Designing a minibinder for ribosomal protein S3AE

The target is a protein from Pseudomonadota annotated as ribosomal protein S3AE, and the sequence used here may be a single domain of it. Its binding site combines a largely hydrophobic helical face with neighbouring strands and loops.

Target sequence: MLLLTREEEKRLIQRLECLASLADLRHMQALIHKQLGVVVDITAGPNEVRTVMGLQIEVHDKPGLCRKVRASIPAAIRRGLAANVSIVFELLDEDGLFS

Starting binder, a helical miniprotein of 85 residues: QKSPEELLEELLKQLEEFFKNNPKAFEASKEILKKAQPSAKMLEKILKRVQEEKNEGDKKNSRILKIFQAILGLHGGAYAQAFNQ

Here is the predicted structure of the unmutated complex.
Amino acid sequence: MLLLTREEEKRLIQRLECLASLADLRHMQALIHKQLGVVVDITAGPNEVRTVMGLQIEVHDKPGLCRKVRASIPAAIRRGLAANVSIVFELLDEDGLFS
Amino acid sequence: QKSPEELLEELLKQLEEFFKNNPKAFEASKEILKKAQPSAKMLEKILKRVQEEKNEGDKKNSRILKIFQAILGLHGGAYAQAFNQ
Repeated sequence: MLLLTREEEKRLIQRLECLASLADLRHMQALIHKQLGVVVDITAGPNEVRTVMGLQIEVHDKPGLCRKVRASIPAAIRRGLAANVSIVFELLDEDGLFS
Repeated sequence: QKSPEELLEELLKQLEEFFKNNPKAFEASKEILKKAQPSAKMLEKILKRVQEEKNEGDKKNSRILKIFQAILGLHGGAYAQAFNQ
């Protein structure tokens, strides 16, 4: 469980870069949790006038997860969300930012 | 009742006023909305939120700003600089 093969890592990253919907994002979060024991949380950043932080994508994991994979999962998700921004509007709606 | 195109036009008009003192933030937000092409339902929610924050006075741009900052942060520094002024 501690490490992905290089091929498995490549496949995971490519999959996260091609998100089709919010449901697809939630599916991938669940898959990552089930298969790697890793929790991925996606939240809006602080509500401050001059902040540029944007979405915070946090990886909560067991010891032993490769540092490279820990960094590459958030990066891949950011690329997938940037490619399909409508997912972000719906994600923020679930988080209550339009209420 | 209104089409997504009509709602986007109305939203852009209100966002221009909302960001009147930060034209770069308005232009970045406009580009995001044109690219994302949100549904009419989502546009109605965004528009409602803008109207509510307008009525709450000039010290809140908090939720609308947070929403667009979250999206802008995904696209890197060029868009994010619109909110550093």

All structures and effects are computed, not measured, with each effect reflecting how a model rates the predicted interface.

At the start, the binder's fourth helix lies across the site. Its Ile67, Ile71 and Leu74 meet hydrophobic target residues including Leu81, Val85, Phe89 and Leu92, while the second and third helices gather around target Phe89. Each design below is made from the template, meaning the best design so far, and is compared with it.

1. What does p.Ala36Phe/p.Leu74Lys, in the second and fourth helices, do? This design is predicted to bind far worse, and the template stands. Binder Ala36 rests against target Val85 and Phe89, and binder Leu74 sits among target Leu55, Arg78, Leu81 and Ala82. After the edits, the model cannot place the binder reliably. Crowding at 36 or a partly buried charge at 74 could be responsible, but the pair does not separate them.

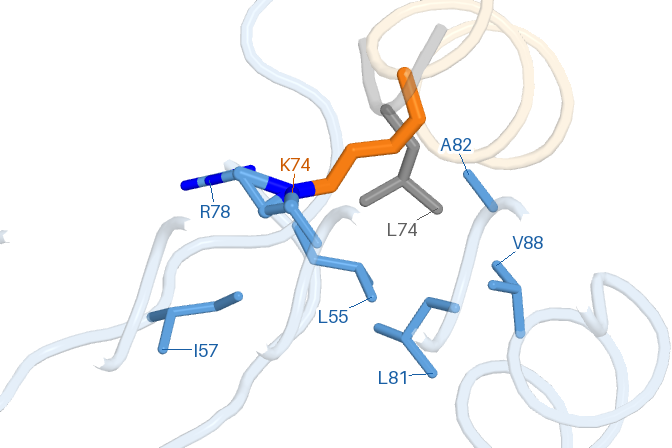
The p.Leu74Lys edit, with the old side chain in gray, the new one in orange, and target residues including Leu55, Arg78 and Leu81 in blue. The close-ups each come from a single predicted structure, whose polar contacts are dashed; a bond that most other predictions lack is treated as absent in the text.

2. How does p.Lys66Arg, an exchange of positive residues in the fourth helix, fare? Predicted affinity is about the same, so the edit is not kept. Arginine preserves the hydrogen bond to the backbone of target Gly45 and the contact with Asn47, but loses target Ala44 and Leu97. Either long side chain seems able to supply that bond.

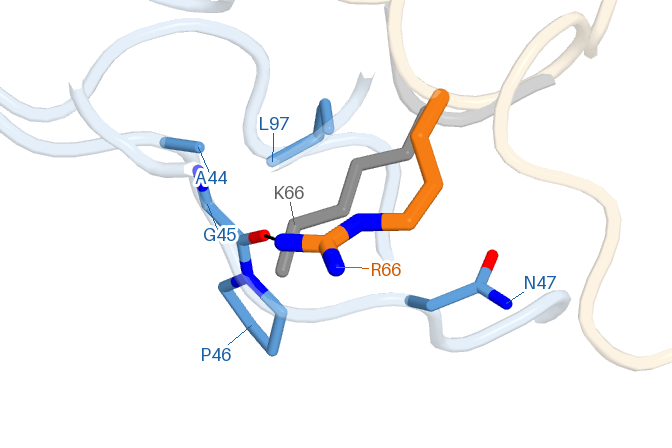
The p.Lys66Arg edit beside target Ala44, Gly45, Asn47 and Leu97.

3. What about p.Pro38Leu, in the loop between the second and third helices? The design is predicted to bind better and becomes the template. Proline only grazes target Phe89, whereas leucine settles against both that ring and target Ser86. Binder Phe68 also reaches the ring, while binder Ile32 and Ala36 lose hold of it. The longer hydrophobic side chain probably covers this part of the target helix more fully.

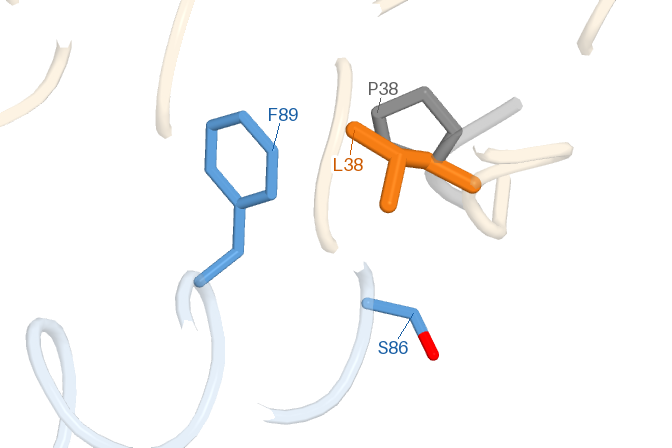
The p.Pro38Leu edit with target Ser86 and Phe89.

4. What follows from p.Gly73Tyr/p.Leu74Trp, two aromatic residues in the fourth helix? Predicted affinity decreases sharply, and both edits are dropped. Binder Gly73 has no consistent partner, while binder Leu74 lies against target Leu55, Arg78, Leu81 and Val88. The edited binder has no dependable modelled position, so its contacts cannot be read. The rings may need more room than the site offers, though neither can be blamed alone.

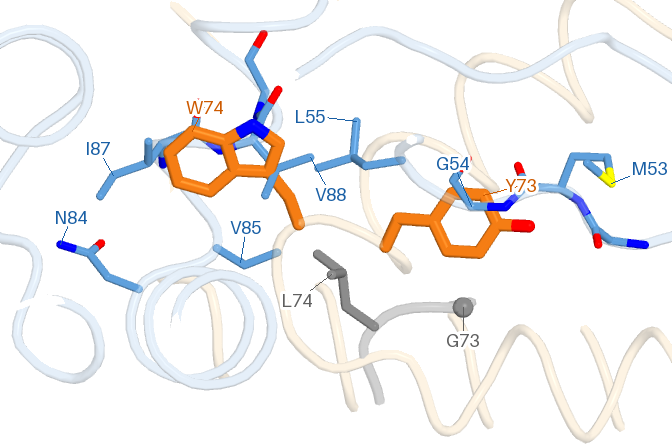
The p.Gly73Tyr/p.Leu74Trp variant laid onto the earlier design's pose, with target residues including Val52, Leu55, Val85 and Val88.

5. Does p.Ala80Leu, in the fifth helix, change anything? It is predicted to be harmless but no help, and the template stays. Alanine brushes target Val52, and leucine finds no lasting contact at all. Extra hydrophobic bulk presumably offers little without a surface to cover.

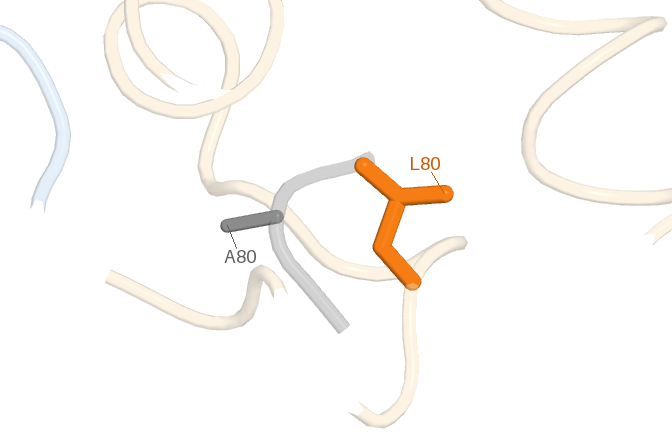
The p.Ala80Leu edit, with the old binder laid onto the new pose and no target residue near enough to draw.

6. What happens with p.Lys66Arg/p.Gln69Gly, both in the fourth helix? By the model, this design is more likely to bind, and both edits enter the template. Arg66 keeps lysine's contacts with target Asn47 and Leu97 and makes a hydrogen bond to the target Gly45 backbone, which lysine lacks in the preceding template. Binder Gln69 leans on target Val52, whereas glycine only skims target Val52 and Gly54. Since p.Lys66Arg alone changes little in design 2, removing glutamine may matter, perhaps by easing the fit against the target loop. That edit is never tested alone, however.

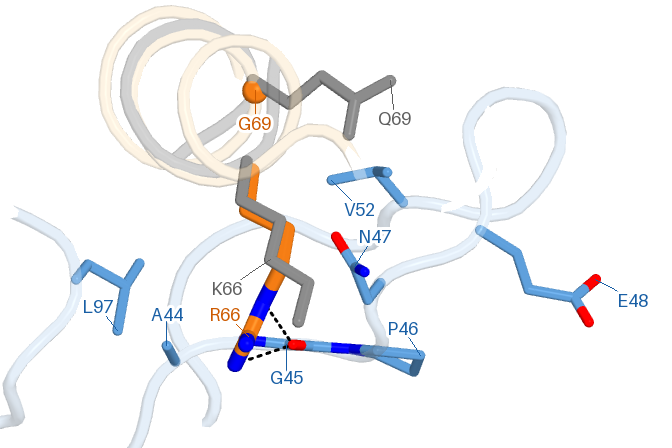
The p.Lys66Arg/p.Gln69Gly edits near target Gly45, Asn47, Val52 and Leu97.

7. How does the binder's loop respond to p.Leu38Ala? The edit is predicted to be harmful, so Leu38 stays. Leucine covers target Ser86 and Phe89, but alanine hardly reaches even the serine. A new hydrogen bond from the backbone of binder Ala36 to target Ser86 does not make up the loss. Together with design 3, this suggests that leucine's side chain matters beyond the mere removal of proline.

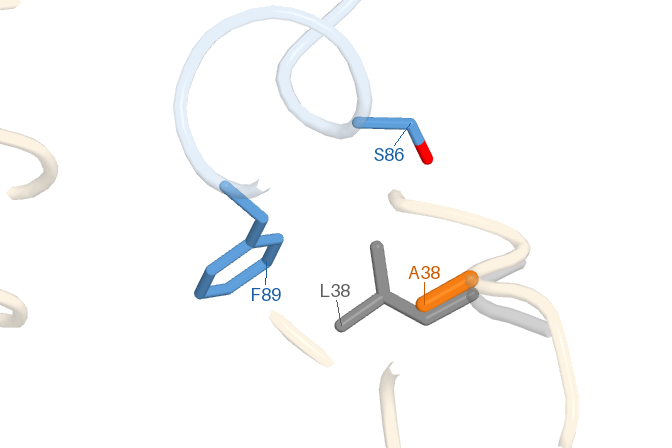
The p.Leu38Ala edit with target Ser86 and Phe89.

8. What is the effect of p.Leu74Gln, in the fourth helix? The design is predicted to bind worse and is set aside. Of leucine's target partners, Leu55, Arg78, Leu81 and Val88, glutamine retains only Leu55. This edit isolates position 74, and it suggests that a polar amide is a poor substitute in this mostly hydrophobic patch, even at a similar size.

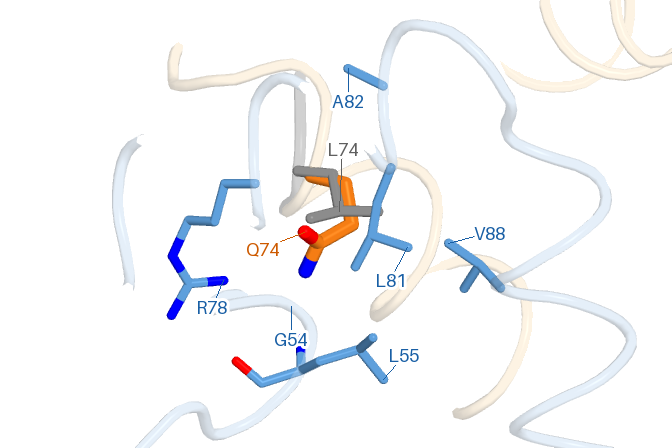
The p.Leu74Gln edit among target Leu55, Arg78, Leu81 and Val88.

9. And p.Lys45Ser, in the third helix? Predicted affinity decreases, and the template keeps Lys45. Lysine lies along target Asp93 and Phe98 and forms a salt bridge with the aspartate. Serine still touches Phe98 but is short and uncharged, so the missing salt bridge is the likely cost.

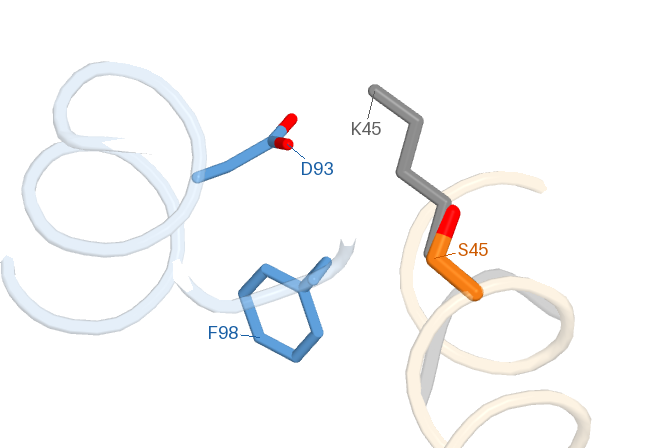
The p.Lys45Ser edit with target Asp93 and Phe98.

10. Where does p.Ala36Gly/p.Arg66Lys, in the second and fourth helices, lead? The model finds it about as likely to bind as the template, which is retained. Either residue at binder position 36 makes only glancing contact with target Val85 and Ser86. Lys66 gives up the hydrogen bond to target Gly45, keeps target Asn47 and Leu97, and adds target Ala44. Unless the edits offset each other, that bond seems dispensable.

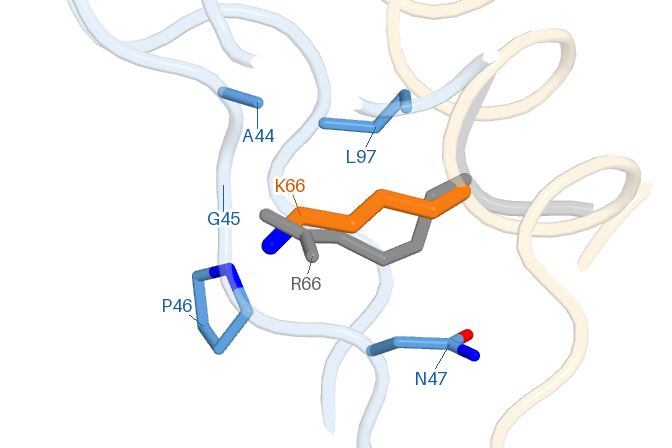
The p.Arg66Lys edit beside target Ala44, Gly45, Asn47 and Leu97.

11. What does p.Asn84Phe do at the end of the binder's fifth helix? Predicted affinity hardly moves, and the edit is left out. Asparagine just reaches target Val52, while phenylalanine rests on target Met53. The new contact is chemically reasonable, but may be too peripheral to count.

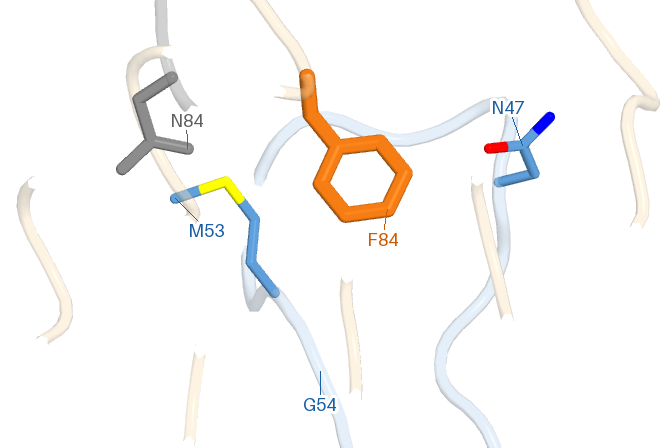
The p.Asn84Phe edit, with the old binder laid onto the new pose, near target Asn47, Met53 and Gly54.

12. How does the fourth helix take p.Ala70Tyr/p.Leu74Arg? This design is less likely to bind, by the model, and neither edit is kept. Binder Ala70 sits against target Gly54 and Leu55. Tyrosine keeps both, extends to target Ala44, Leu92 and Leu97, and hydrogen-bonds to the target Gly45 backbone. Binder Arg74, however, loses all of leucine's steady contacts. That loss plausibly outweighs anything tyrosine adds, in line with design 8, although tyrosine's own effect is unknown.

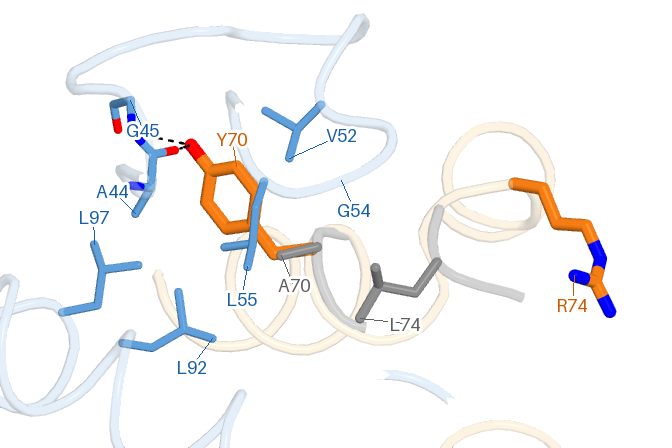
The p.Ala70Tyr/p.Leu74Arg edits with target Ala44, Gly45, Gly54, Leu55, Leu92 and Leu97.

13. What comes of p.Asn61Met/p.Ala70Arg, in a loop and the fourth helix that follows it? The pair is predicted to be very harmful and is discarded. Binder Asn61 has a faint contact with target Asn47, and methionine has no stable one. Arg70 trades alanine's packing against target Gly54 and Leu55 for hydrogen bonds to the backbone of target Ala44, Gly45 and Pro46. The binder shifts, and its Lys45, Arg63 and Arg66 lose contacts with target Phe98, Ser99 and Leu97, respectively. Accommodating a long, charged residue may displace the binder, though methionine could also contribute.

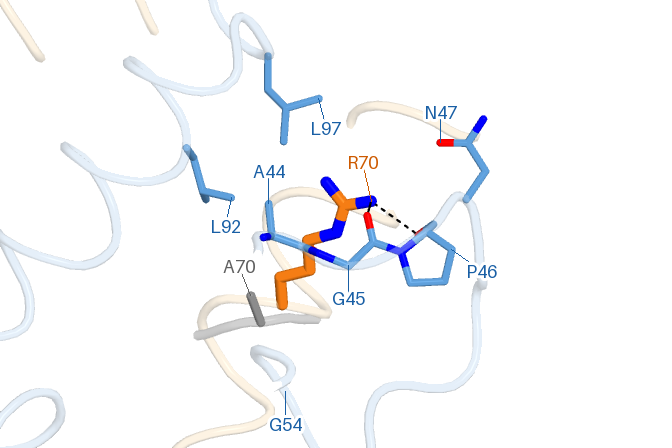
The p.Ala70Arg edit near target Ala44, Gly45, Pro46 and Gly54.

14. What does p.Ala70Ile do at that same helical position? Predicted affinity increases, making this design the template. Alanine touches target Gly54 and Leu55, while isoleucine touches target Gly54 and Leu92. Elsewhere, binder His75 gains a hydrogen bond to the backbone of target Ala82, and binder Leu74 loses target Leu81. A moderately larger, uncharged side chain appears to fill hydrophobic space that alanine leaves open.

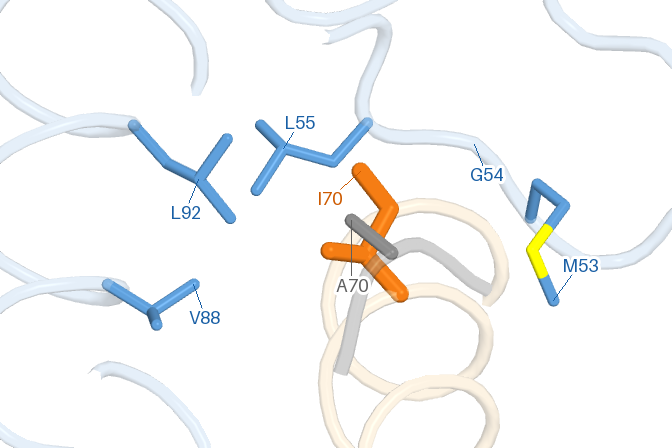
The p.Ala70Ile edit among target Gly54, Leu55, Val88 and Leu92.

15. How does p.Asn84Phe, in the fifth helix, behave on this template? It is again predicted to be harmless, without benefit, and is not adopted. The ring now lies against target Val52, which asparagine only brushes. As in design 11, an added contact from this helix does not translate into a predicted gain.

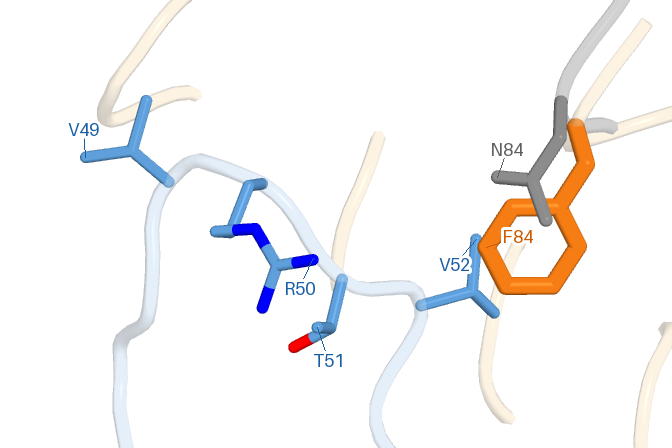
The p.Asn84Phe edit beside target Val49, Arg50, Thr51 and Val52.

16. What about p.Lys60Glu, a charge reversal in the loop before the fourth helix? The design is predicted to bind about as well, leaving the template unchanged. Lysine has no regular target partner, and glutamate scarcely meets target Val49. With no salt bridge made or broken across the interface, the sign of the charge probably matters little.

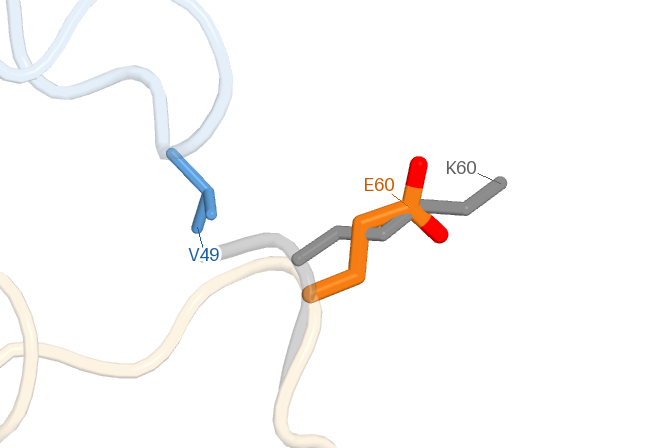
The p.Lys60Glu edit with target Val49.

17. Does p.Arg63Lys, near the start of the fourth helix, make a difference? Predicted affinity stays about level, and Arg63 remains. Both side chains hydrogen-bond to the backbone of target Gly96 and Ser99 and lie against target Leu97. Either long, positive donor seems to suit the target's tail.

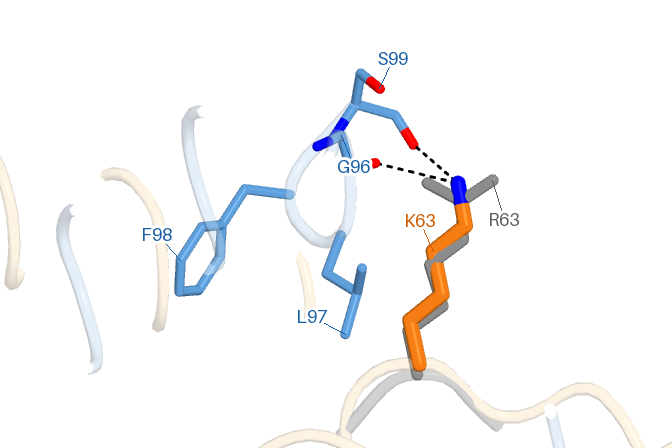
The p.Arg63Lys edit with target Gly96, Leu97, Phe98 and Ser99.

The best overall is design 14, which carries p.Pro38Leu/p.Lys66Arg/p.Gln69Gly/p.Ala70Ile. It is predicted to bind far better than the starting binder, and its interface is modelled with confidence.

Final sequence: QKSPEELLEELLKQLEEFFKNNPKAFEASKEILKKAQLSAKMLEKILKRVQEEKNEGDKKNSRILRIFGIILGLHGGAYAQAFNQ

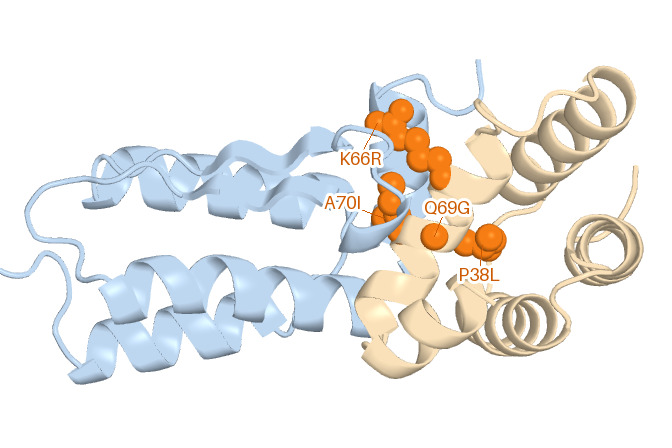
The whole final complex, with the target in pale blue, the binder in pale orange, and side chains that differ from the start as orange spheres.

For this target, the predictions favor a hydrophobic core of medium-sized aliphatic residues: leucine at binder position 38 against target Ser86 and Phe89, isoleucine at 70 against target Gly54 and Leu92, and leucine at 74 against target Arg78 and Val88. Binder Leu33, Met42, Ile46, Ile67, Phe68 and Ile71 complete the packing around target Phe89, though no edit tests them.

Around that core, the predictions favor binder Lys45 opposite target Asp93 and accept either lysine or arginine at binder positions 63 and 66. Glycine at 69 is supported as part of a paired edit. Larger hydrophobic residues at 80 and 84, or a reversed charge at 60, bring no predicted gain. The predictions argue against shortening the side chains at 38 or 45 and against a polar residue at 74. On the evidence of paired edits only, they also discourage positive charge at 70 or 74 and large rings at 73 and 74.